The surface this binder covers is almost entirely helical. It belongs to an HPt domain-containing protein from Paenibacillus, and it combines exposed hydrophobic side chains with small polar residues and charges of both signs. The binder is a nanobody that reaches this surface with its three binding loops, CDR1, CDR2 and CDR3. Every structure and binding effect described here comes from computation, not measurement.

Target sequence: MAHSDDEYNEKLKRIIRQAQTLFLQDAASRMSEVEAGLRQWTEHELSFDETVDLIHRHVHALKGVALTIQYDDIDLVCKQILERVHTVEEDRSTGEGYDDAAEHHEMSEFASELGLLKQLLGQYG

Starting nanobody: QVKLEESGGGLVQAGGSLRLSCAASGRTSIIFAMGWFRQTPGKERELVAAIYLSNGNTHYADSVKGRFTISRDNAKSTVYLQMNSLKPEDTAVYYCAAGLIISRLDYWGPGTQVTVSS

Predicted structure:
Amino acid sequence: MAHSDDEYNEKLKRIIRQAQTLFLQDAASRMSEVEAGLRQWTEHELSFDETVDLIHRHVHALKGVALTIQYDDIDLVCKQILERVHTVEEDRSTGEGYDDAAEHHEMSEFASELGLLKQLLGQYG
Amino acid sequence: QVKLEESGGGLVQAGGSLRLSCAASGRTSIIFAMGWFRQTPGKERELVAAIYLSNGNTHYADSVKGRFTISRDNAKSTVYLQMNSLKPEDTAVYYCAAGLIISRLDYWGPGTQVTVSS
């Protein structure tokens, strides 16, 4: 009984560490794509809405796994970013839209939040 | 497109202070973050301090926490590095950098020498 419990707990730890490794590799790729999208936005190769959609997809994917692999701080920052996405999407759906100054402001806030996310990811890697 | 110009470097005795300035010009609308890196011969550049311009969030290397302070003047497109309690190991070329996210700053100044004598 005691040996079986210890063996099970060690196996579970290995499984979680393997999942964390795969998550961090995936997160690095997703952050690279998001950073490229920000540059494309500054070059007018992506619209504001397309760039927010890109951020949405990648951050949502990270949030969907972070808690299950015990990265609660990653989950919290992903939640903060997705709350900003939700606000932008609500404003878009009401037909108001964003002028250039508002788009710039929101994107600069996204950049700060994405920077924090990347910093936290780097602490685990 | 973006030009960065450092000033304020020089020679100072250990325990002294210096203030570095970095002014950005050109297409500054694509700059969300600015910071300072330093490099000694034979070593890679290391982050010293950086700041997000919109909200003022700051990042510091452990070796400078409590001694160095980064600040901004958005009206002048300028950031400052106040360096107090300087040590000989702070001797380096200090580079201003700017971009979208602190972990990847694409624009760099030519650098300014800081020399701390014992």
């Amino acid at each position: 009984m005691a040996h079986s419990d210890d063996e099970y707990n060690e196996k579970l730890k290995r499984i979680i560490r393997q999942a964390q490794t795969l998550f961090l590799q995936d997160a690095a790729s997703r952050m690279s794509e998001v950073e490229a999208g920000l540059r494309q936005w500054t070059e007018h190769e992506l619209s504001f809405d397309e760039t927010v959609d890109l951020i949405h997809r990648h951050v949502h994917a990270l949030k969907g796994v972070a808690l299950t692999i015990q990265y609660d701080d990653i989950d919290l920052v992903c939640k903060q970013i997705l709350e900003r996405v939700h606000t932008v999407e609500e404003d878009r759906s009401t037909g108001e839209g964003y002028d250039d100054a508002a788009e710039h402001h929101e994107m600069s806030e996204f950049a700060s939040e994405l920077g924090l996310l990347k910093q936290l990811l780097g602490q685990y890697g | 497109q973006v030009k960065l110009e450092e000033s304020g470097g020089g020679l100072v005795q250990a325990g002294g202070s210096l203030r570095l300035s970095c002014a950005a010009s050109g297409r500054t609308s694509i700059i969300f973050a600015m910071g300072w890196f330093r490099q000694t011969p034979g070593k890679e550049r290391e982050l010293v301090a950086a700041i997000y311009l919109s909200n003022g969030n700051t990042h510091y290397a452990d070796s400078v926490k409590g001694r160095f302070t980064i600040s901004r003047d958005n009206a002048k497109s300028t950031v400052y590095l106040q360096m107090n309690s300087l040590k000989p190991e702070d001797t380096a070329v200090y580079y201003c950098a700017a971009g979208l996210i602190i972990s990847r700053l694409d624009y760099w100044g030519p650098g300014t020498q800081v020399t701390v004598s014992s």

Residues are numbered sequentially along each chain, with no antibody numbering scheme. At the outset, CDR1 lies against the target's Trp41, Thr42 and His104, CDR2 runs along Glu109, Ser112 and Gln119, and CDR3 meets Leu38, Arg39 and Lys118. Each variant makes one replacement in the running best, initially the starting design, and is compared with it.

Q: What does Tyr52→Glu do in CDR2?

A: Predicted affinity decreases sharply. The binder's Tyr52 rests against the target's Ser112, and with glutamate there the variant has no reliable placement on the target. Trading a broad ring for a negative charge may remove useful packing, though the contacts cannot confirm that. The starting design stays.

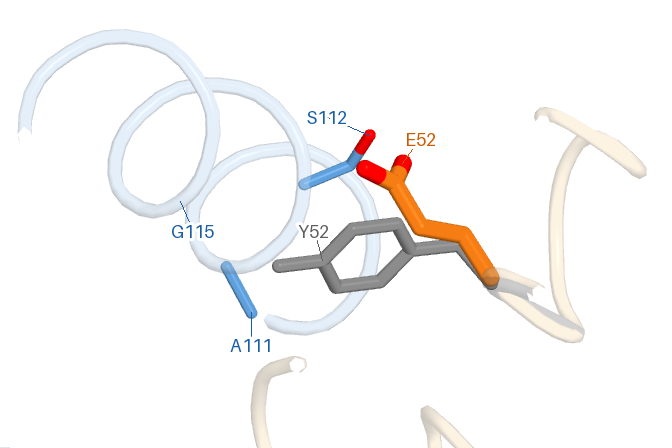
Tyr52→Glu, overlaid on the earlier pose near target Ala111, Ser112 and Gly115, with the old side chain gray, the new one orange and target residues blue. The close-ups each come from a single predicted structure, whose polar contacts are dashed; the description keeps to bonds found in a majority of the models.

Q: How does Asp106→Tyr fare in CDR3?

A: It is a much poorer predicted binder, and is dropped. The binder's Asp106 forms a salt bridge with the target's Arg39, which neutral tyrosine cannot do. The variant's binding position is uncertain, so the lost charge pair is only a possible explanation for the decline in this design.

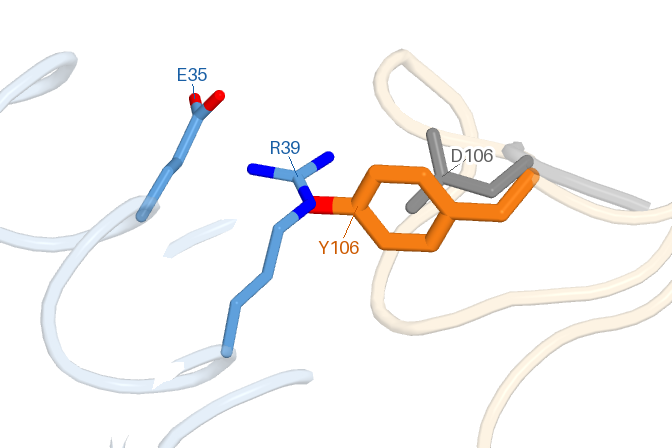
Asp106→Tyr, overlaid on the earlier pose, with target Glu35 and Arg39.

Q: What about Ser29→Tyr, in CDR1?

A: This variant is predicted to bind better. The binder's Ser29 hydrogen-bonds to the target's His104 through its backbone. Tyrosine keeps that bond and also lays its side chain against the histidine, so the gain probably comes from adding aromatic packing to an existing contact. The variant becomes the running best.

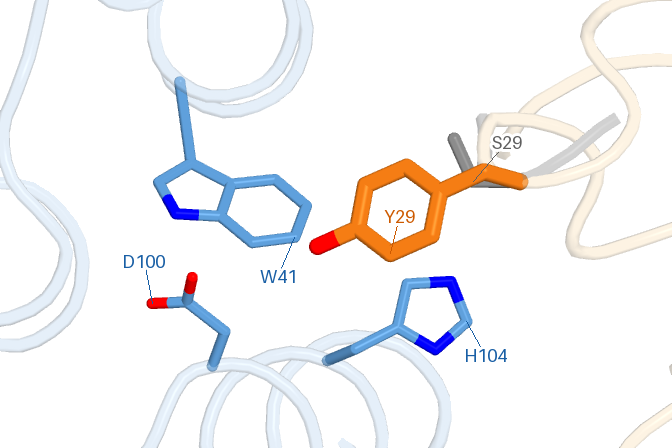
Ser29→Tyr with target Trp41, Asp100 and His104.

Q: What happens with Ser103→Val in CDR3?

A: The calculation strongly disfavors it. The binder's Ser103 sits against the target's Lys118 and hydrogen-bonds to it, while the valine variant yields no dependable complex. Valine is branched and has no hydroxyl, so it may be too bulky or too nonpolar beside the lysine. Serine stays.

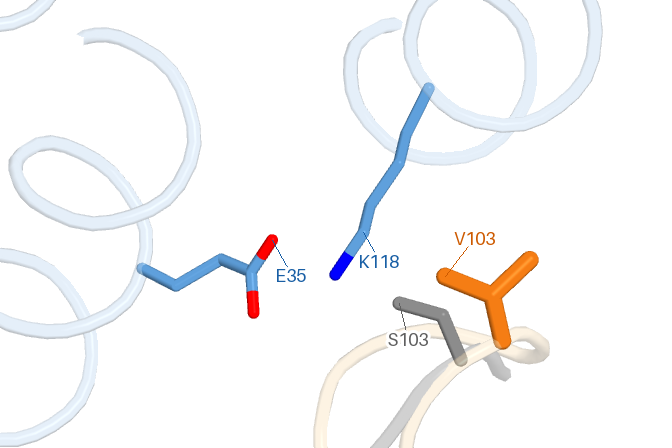
Ser103→Val with target Glu35 and Lys118.

Q: How does Tyr52→Leu compare with the running best?

A: It is predicted to bind far worse. In the running best, the binder's Tyr52 covers the target's Ala111 and Ser112. With leucine, the model cannot settle on a position for the nanobody. Hydrophobic character alone seems insufficient, perhaps because a flat ring fits over these small residues better than a branched chain. Tyr52 is kept.

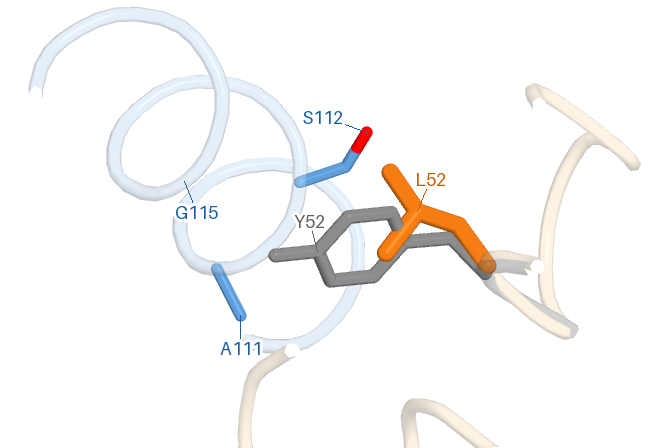
Tyr52→Leu, overlaid on the earlier pose, with target Ala111, Ser112 and Gly115.

Q: What does Asp106→Tyr do with the binder's Tyr29 in place?

A: Predicted affinity again decreases steeply, and the replacement is discarded. Here the binder's Asp106 only grazes the target's Arg39, yet the tyrosine variant still lacks a trustworthy placement. So faint a contact does not explain so large a loss.

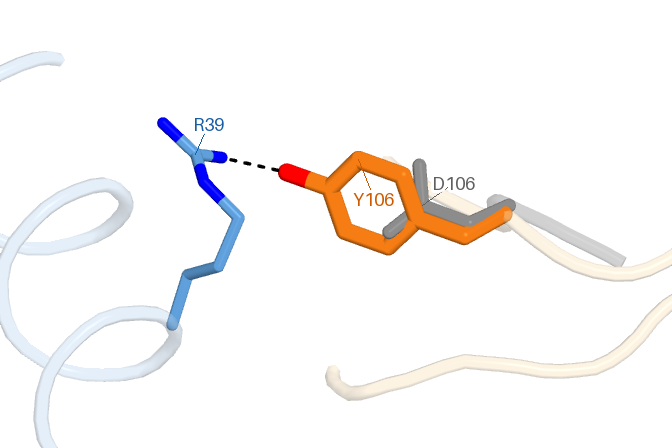
Asp106→Tyr with target Arg39.

Q: What is the effect of Ile30→Leu in CDR1?

A: The result is a far poorer predicted binder. The binder's Ile30 leans on the target's Thr42, and with leucine the complex becomes uncertain. These side chains are isomers that branch at different points, so the position may be sensitive to shape, but the contacts reveal no specific cause. The running best is unchanged.

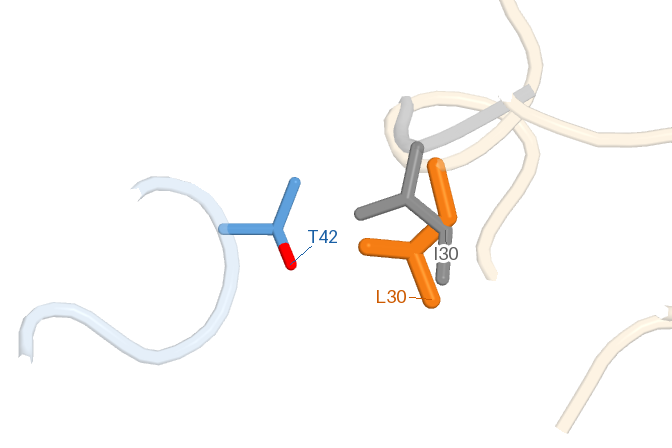
Ile30→Leu with target Thr42.

Q: How does Arg104→Asp play out in CDR3?

A: Predicted affinity increases. The binder's Arg104 lies against the target's Arg39, putting positive charges close together. Aspartate turns that pairing into a salt bridge, although it brings its own negative charge near the target's Glu35. Relieving the repulsion with Arg39 and gaining an attraction apparently outweighs that cost. Asp104 joins Tyr29 in the running best.

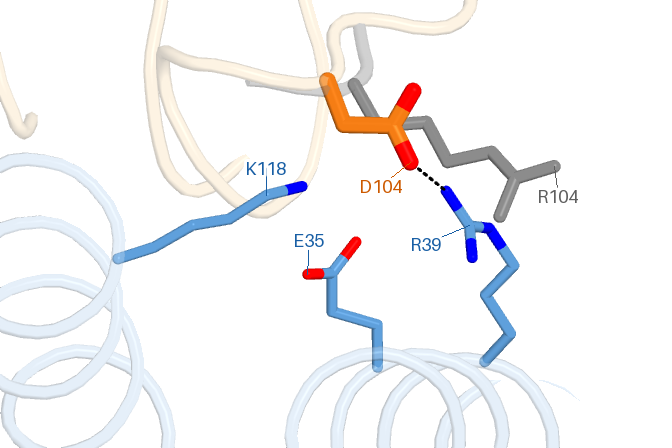
Arg104→Asp with target Glu35, Arg39 and Lys118.

Q: What comes of Ser54→His in CDR2?

A: Predicted affinity is essentially unchanged. The binder's Ser54 hydrogen-bonds to the target's Glu109. Histidine does too, and adds packing against both Glu109 and the target's Ser108. Next door, however, the binder's Asn55 loses its packing against Glu109 and its hydrogen bonds to Glu109 and Ser112. The gains and losses plausibly cancel, and Ser54 stays.

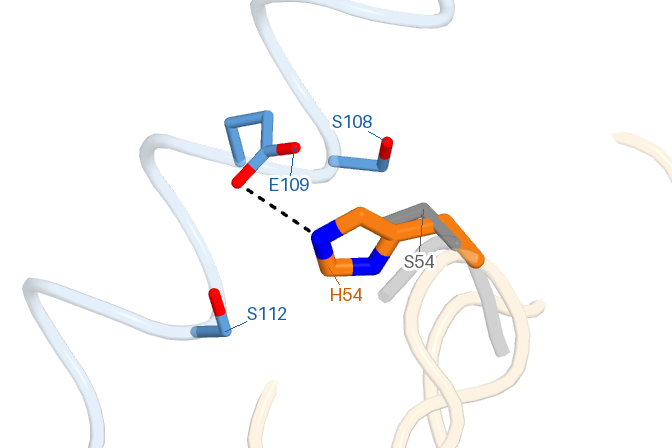
Ser54→His with target Ser108, Glu109 and Ser112.

Q: What does the calculation make of Ile30→Glu?

A: The variant is heavily disfavored, and is set aside. Isoleucine's contact with the target's Thr42 disappears, and glutamate merely brushes the target's His104. The binder's Arg27 also loses its hydrogen bond to the backbone of Thr42, and its Asn55 no longer lies against Glu109. A charged side chain seems poorly suited to a position whose role is packing.

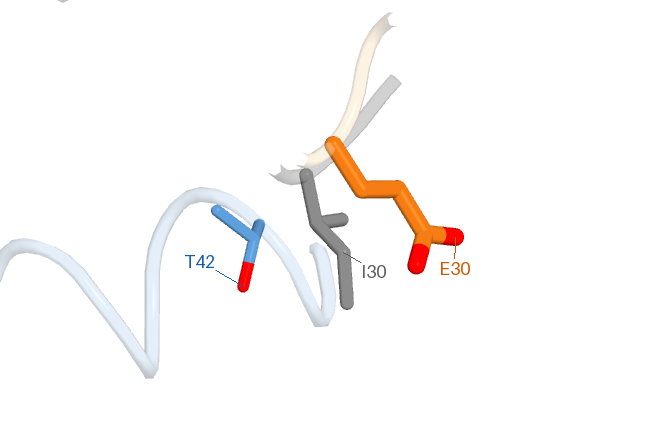
Ile30→Glu with target Thr42.

Q: And Tyr52→Arg, in CDR2?

A: It is predicted to bind much worse. Tyrosine rests on the target's Ser112, whereas the arginine variant has no convincing bound arrangement. With an acidic, an aliphatic and a basic side chain all heavily penalized here, the likeliest common factor is loss of the tyrosine's ring or hydroxyl. Tyr52 remains.

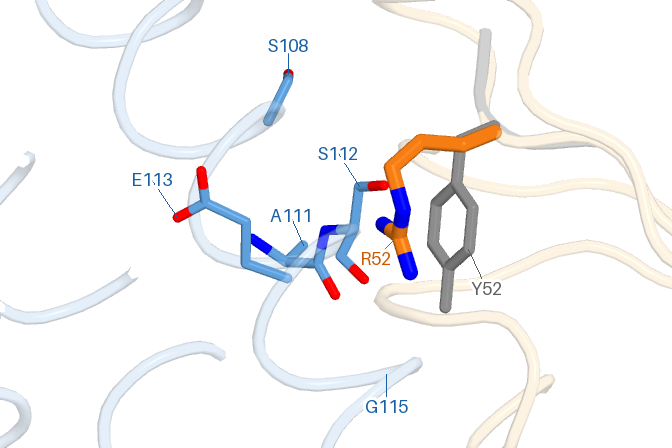
Tyr52→Arg, overlaid on the earlier pose, with target Ser108, Ala111, Ser112, Glu113 and Gly115.

Q: What follows from Phe32→Tyr in CDR1?

A: Predicted affinity decreases by a wide margin. The binder's Phe32 nestles among the target's Trp41, His104, Met107, Ser108 and Ala111. Tyrosine adds only a hydroxyl, yet the variant cannot be placed with any certainty. This largely hydrophobic pocket may lack either the room or a hydrogen-bond partner for that group. Phe32 is retained.

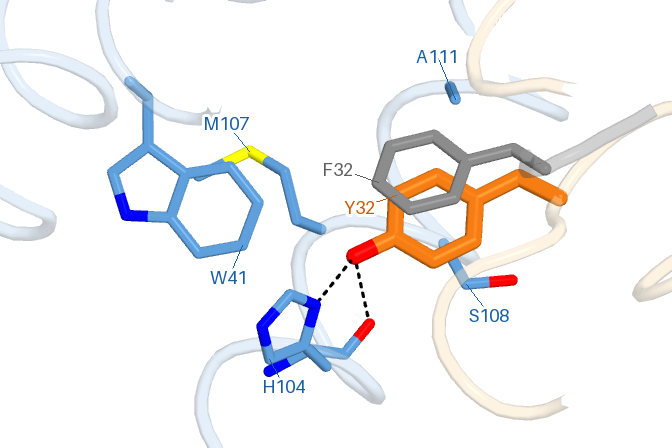
Phe32→Tyr with target Trp41, His104, Met107, Ser108 and Ala111.

Q: Where does Ile30→Asn leave the design?

A: It is a poorer predicted binder, and is not carried forward. Like isoleucine, asparagine touches the target's Thr42. Elsewhere, the binder's Arg27 loses its hydrogen bond to that residue's backbone, and its Ile101 loses contact with the target's Glu35. A small polar amide probably offers too little packing to make up for those losses.

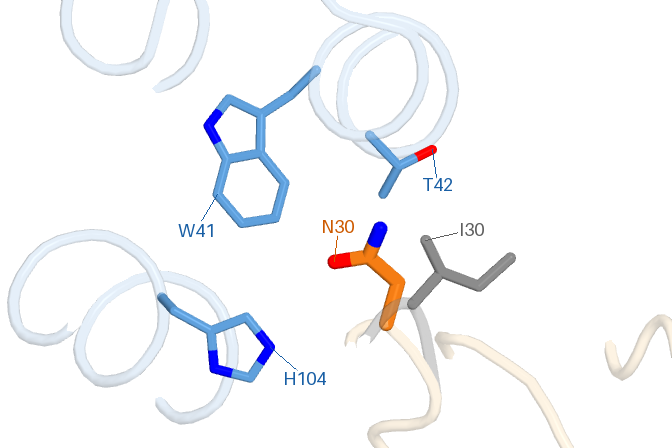
Ile30→Asn with target Trp41, Thr42 and His104.

Q: How does the design respond to Ile30→Tyr?

A: The calculation favors it. Tyrosine keeps the contact with the target's Thr42 and extends to its Trp41. The binder's Arg27 and Ile101 lose the same contacts as in the asparagine variant, so those losses alone do not decide the outcome. Of the side chains tried here, only tyrosine gains packing against the tryptophan, which likely accounts for its advantage. The running best now carries Tyr29, Tyr30 and Asp104.

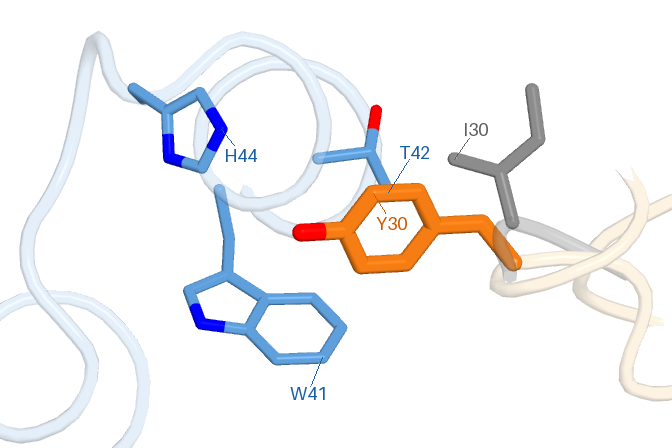
Ile30→Tyr with target Trp41, Thr42 and His44.

Q: What does Asp106→Tyr do in this running best?

A: The variant is predicted to bind about equally well. The salt bridge to the target's Arg39 gives way to tyrosine packing against that arginine, and the binder's Asn55 loses a hydrogen bond to Glu109. The binder's Asp104 may now supply the negative charge near Arg39, making Asp106 easier to replace. Tyr30 has also arrived since the earlier attempts, though, so the cause is not isolated. With no clear gain, Asp106 stays.

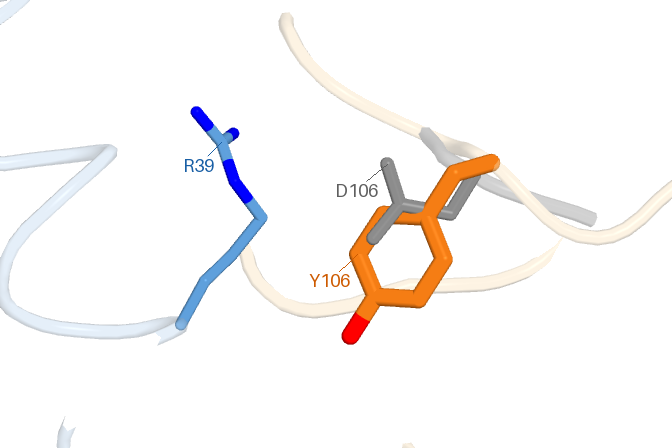
Asp106→Tyr with target Arg39.

Q: What is the outcome of Asp104→Ser in CDR3?

A: This is a better predicted binder, and it becomes the running best. The binder's Asp104 pairs with the target's Arg39 but sits near the like-charged Glu35. Serine gives up the salt bridge and hydrogen-bonds to both residues, also engaging Arg39 through its backbone. Arginine and aspartate each face a like charge here, so a neutral hydroxyl that can donate and accept hydrogen bonds seems the better match.

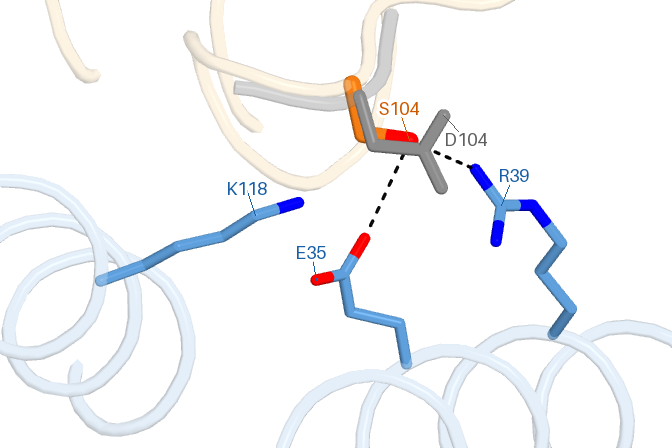
Asp104→Ser with target Glu35, Arg39 and Lys118.

The best design overall carries Ser29→Tyr + Ile30→Tyr + Arg104→Ser. It is predicted to bind far better than the starting nanobody, and its interface is modelled with confidence. The hydrogen bond from its Arg27 to the backbone of the target's Thr42 is back, and the binder's Tyr29 also hydrogen-bonds to the backbone of the target's Asp100.

Final nanobody: QVKLEESGGGLVQAGGSLRLSCAASGRTYYIFAMGWFRQTPGKERELVAAIYLSNGNTHYADSVKGRFTISRDNAKSTVYLQMNSLKPEDTAVYYCAAGLIISSLDYWGPGTQVTVSS

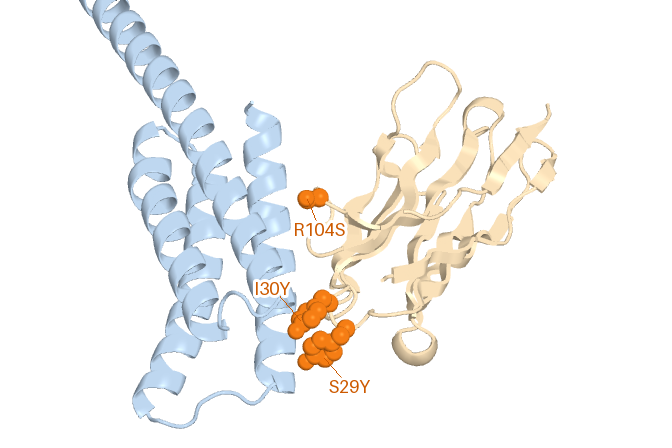
The final complex, with the target pale blue, the binder pale orange and the side chains that differ from the start as orange spheres.

So what does this target want? Around its Trp41, Thr42 and His104, the predictions favor aromatic side chains: tyrosine at binder positions 29 and 30, and phenylalanine at 32, in the pocket that extends to Met107 and Ala111. They disfavor an added hydroxyl at 32, and leucine, glutamate or asparagine at 30.

Over the target's Ala111 and Ser112, they favor the binder's Tyr52 above any charged or aliphatic alternative tried. The binder's small polar Ser54, Asn55 and Asn57 supply hydrogen bonds along the target's Ser108, Glu109 and Ser112, and histidine at 54 adds no net benefit.

In CDR3, Leu100 and Ile101 cover the target's Leu38, though neither was varied. The predictions favor serine over valine at binder position 103, beside the target's Lys118, and they support keeping Asp106 opposite the target's Arg39, since tyrosine there is at best neutral. At binder position 104, which faces the oppositely charged Glu35 and Arg39, they favor a small, uncharged hydrogen-bonding side chain over either charge, with arginine the one most to avoid.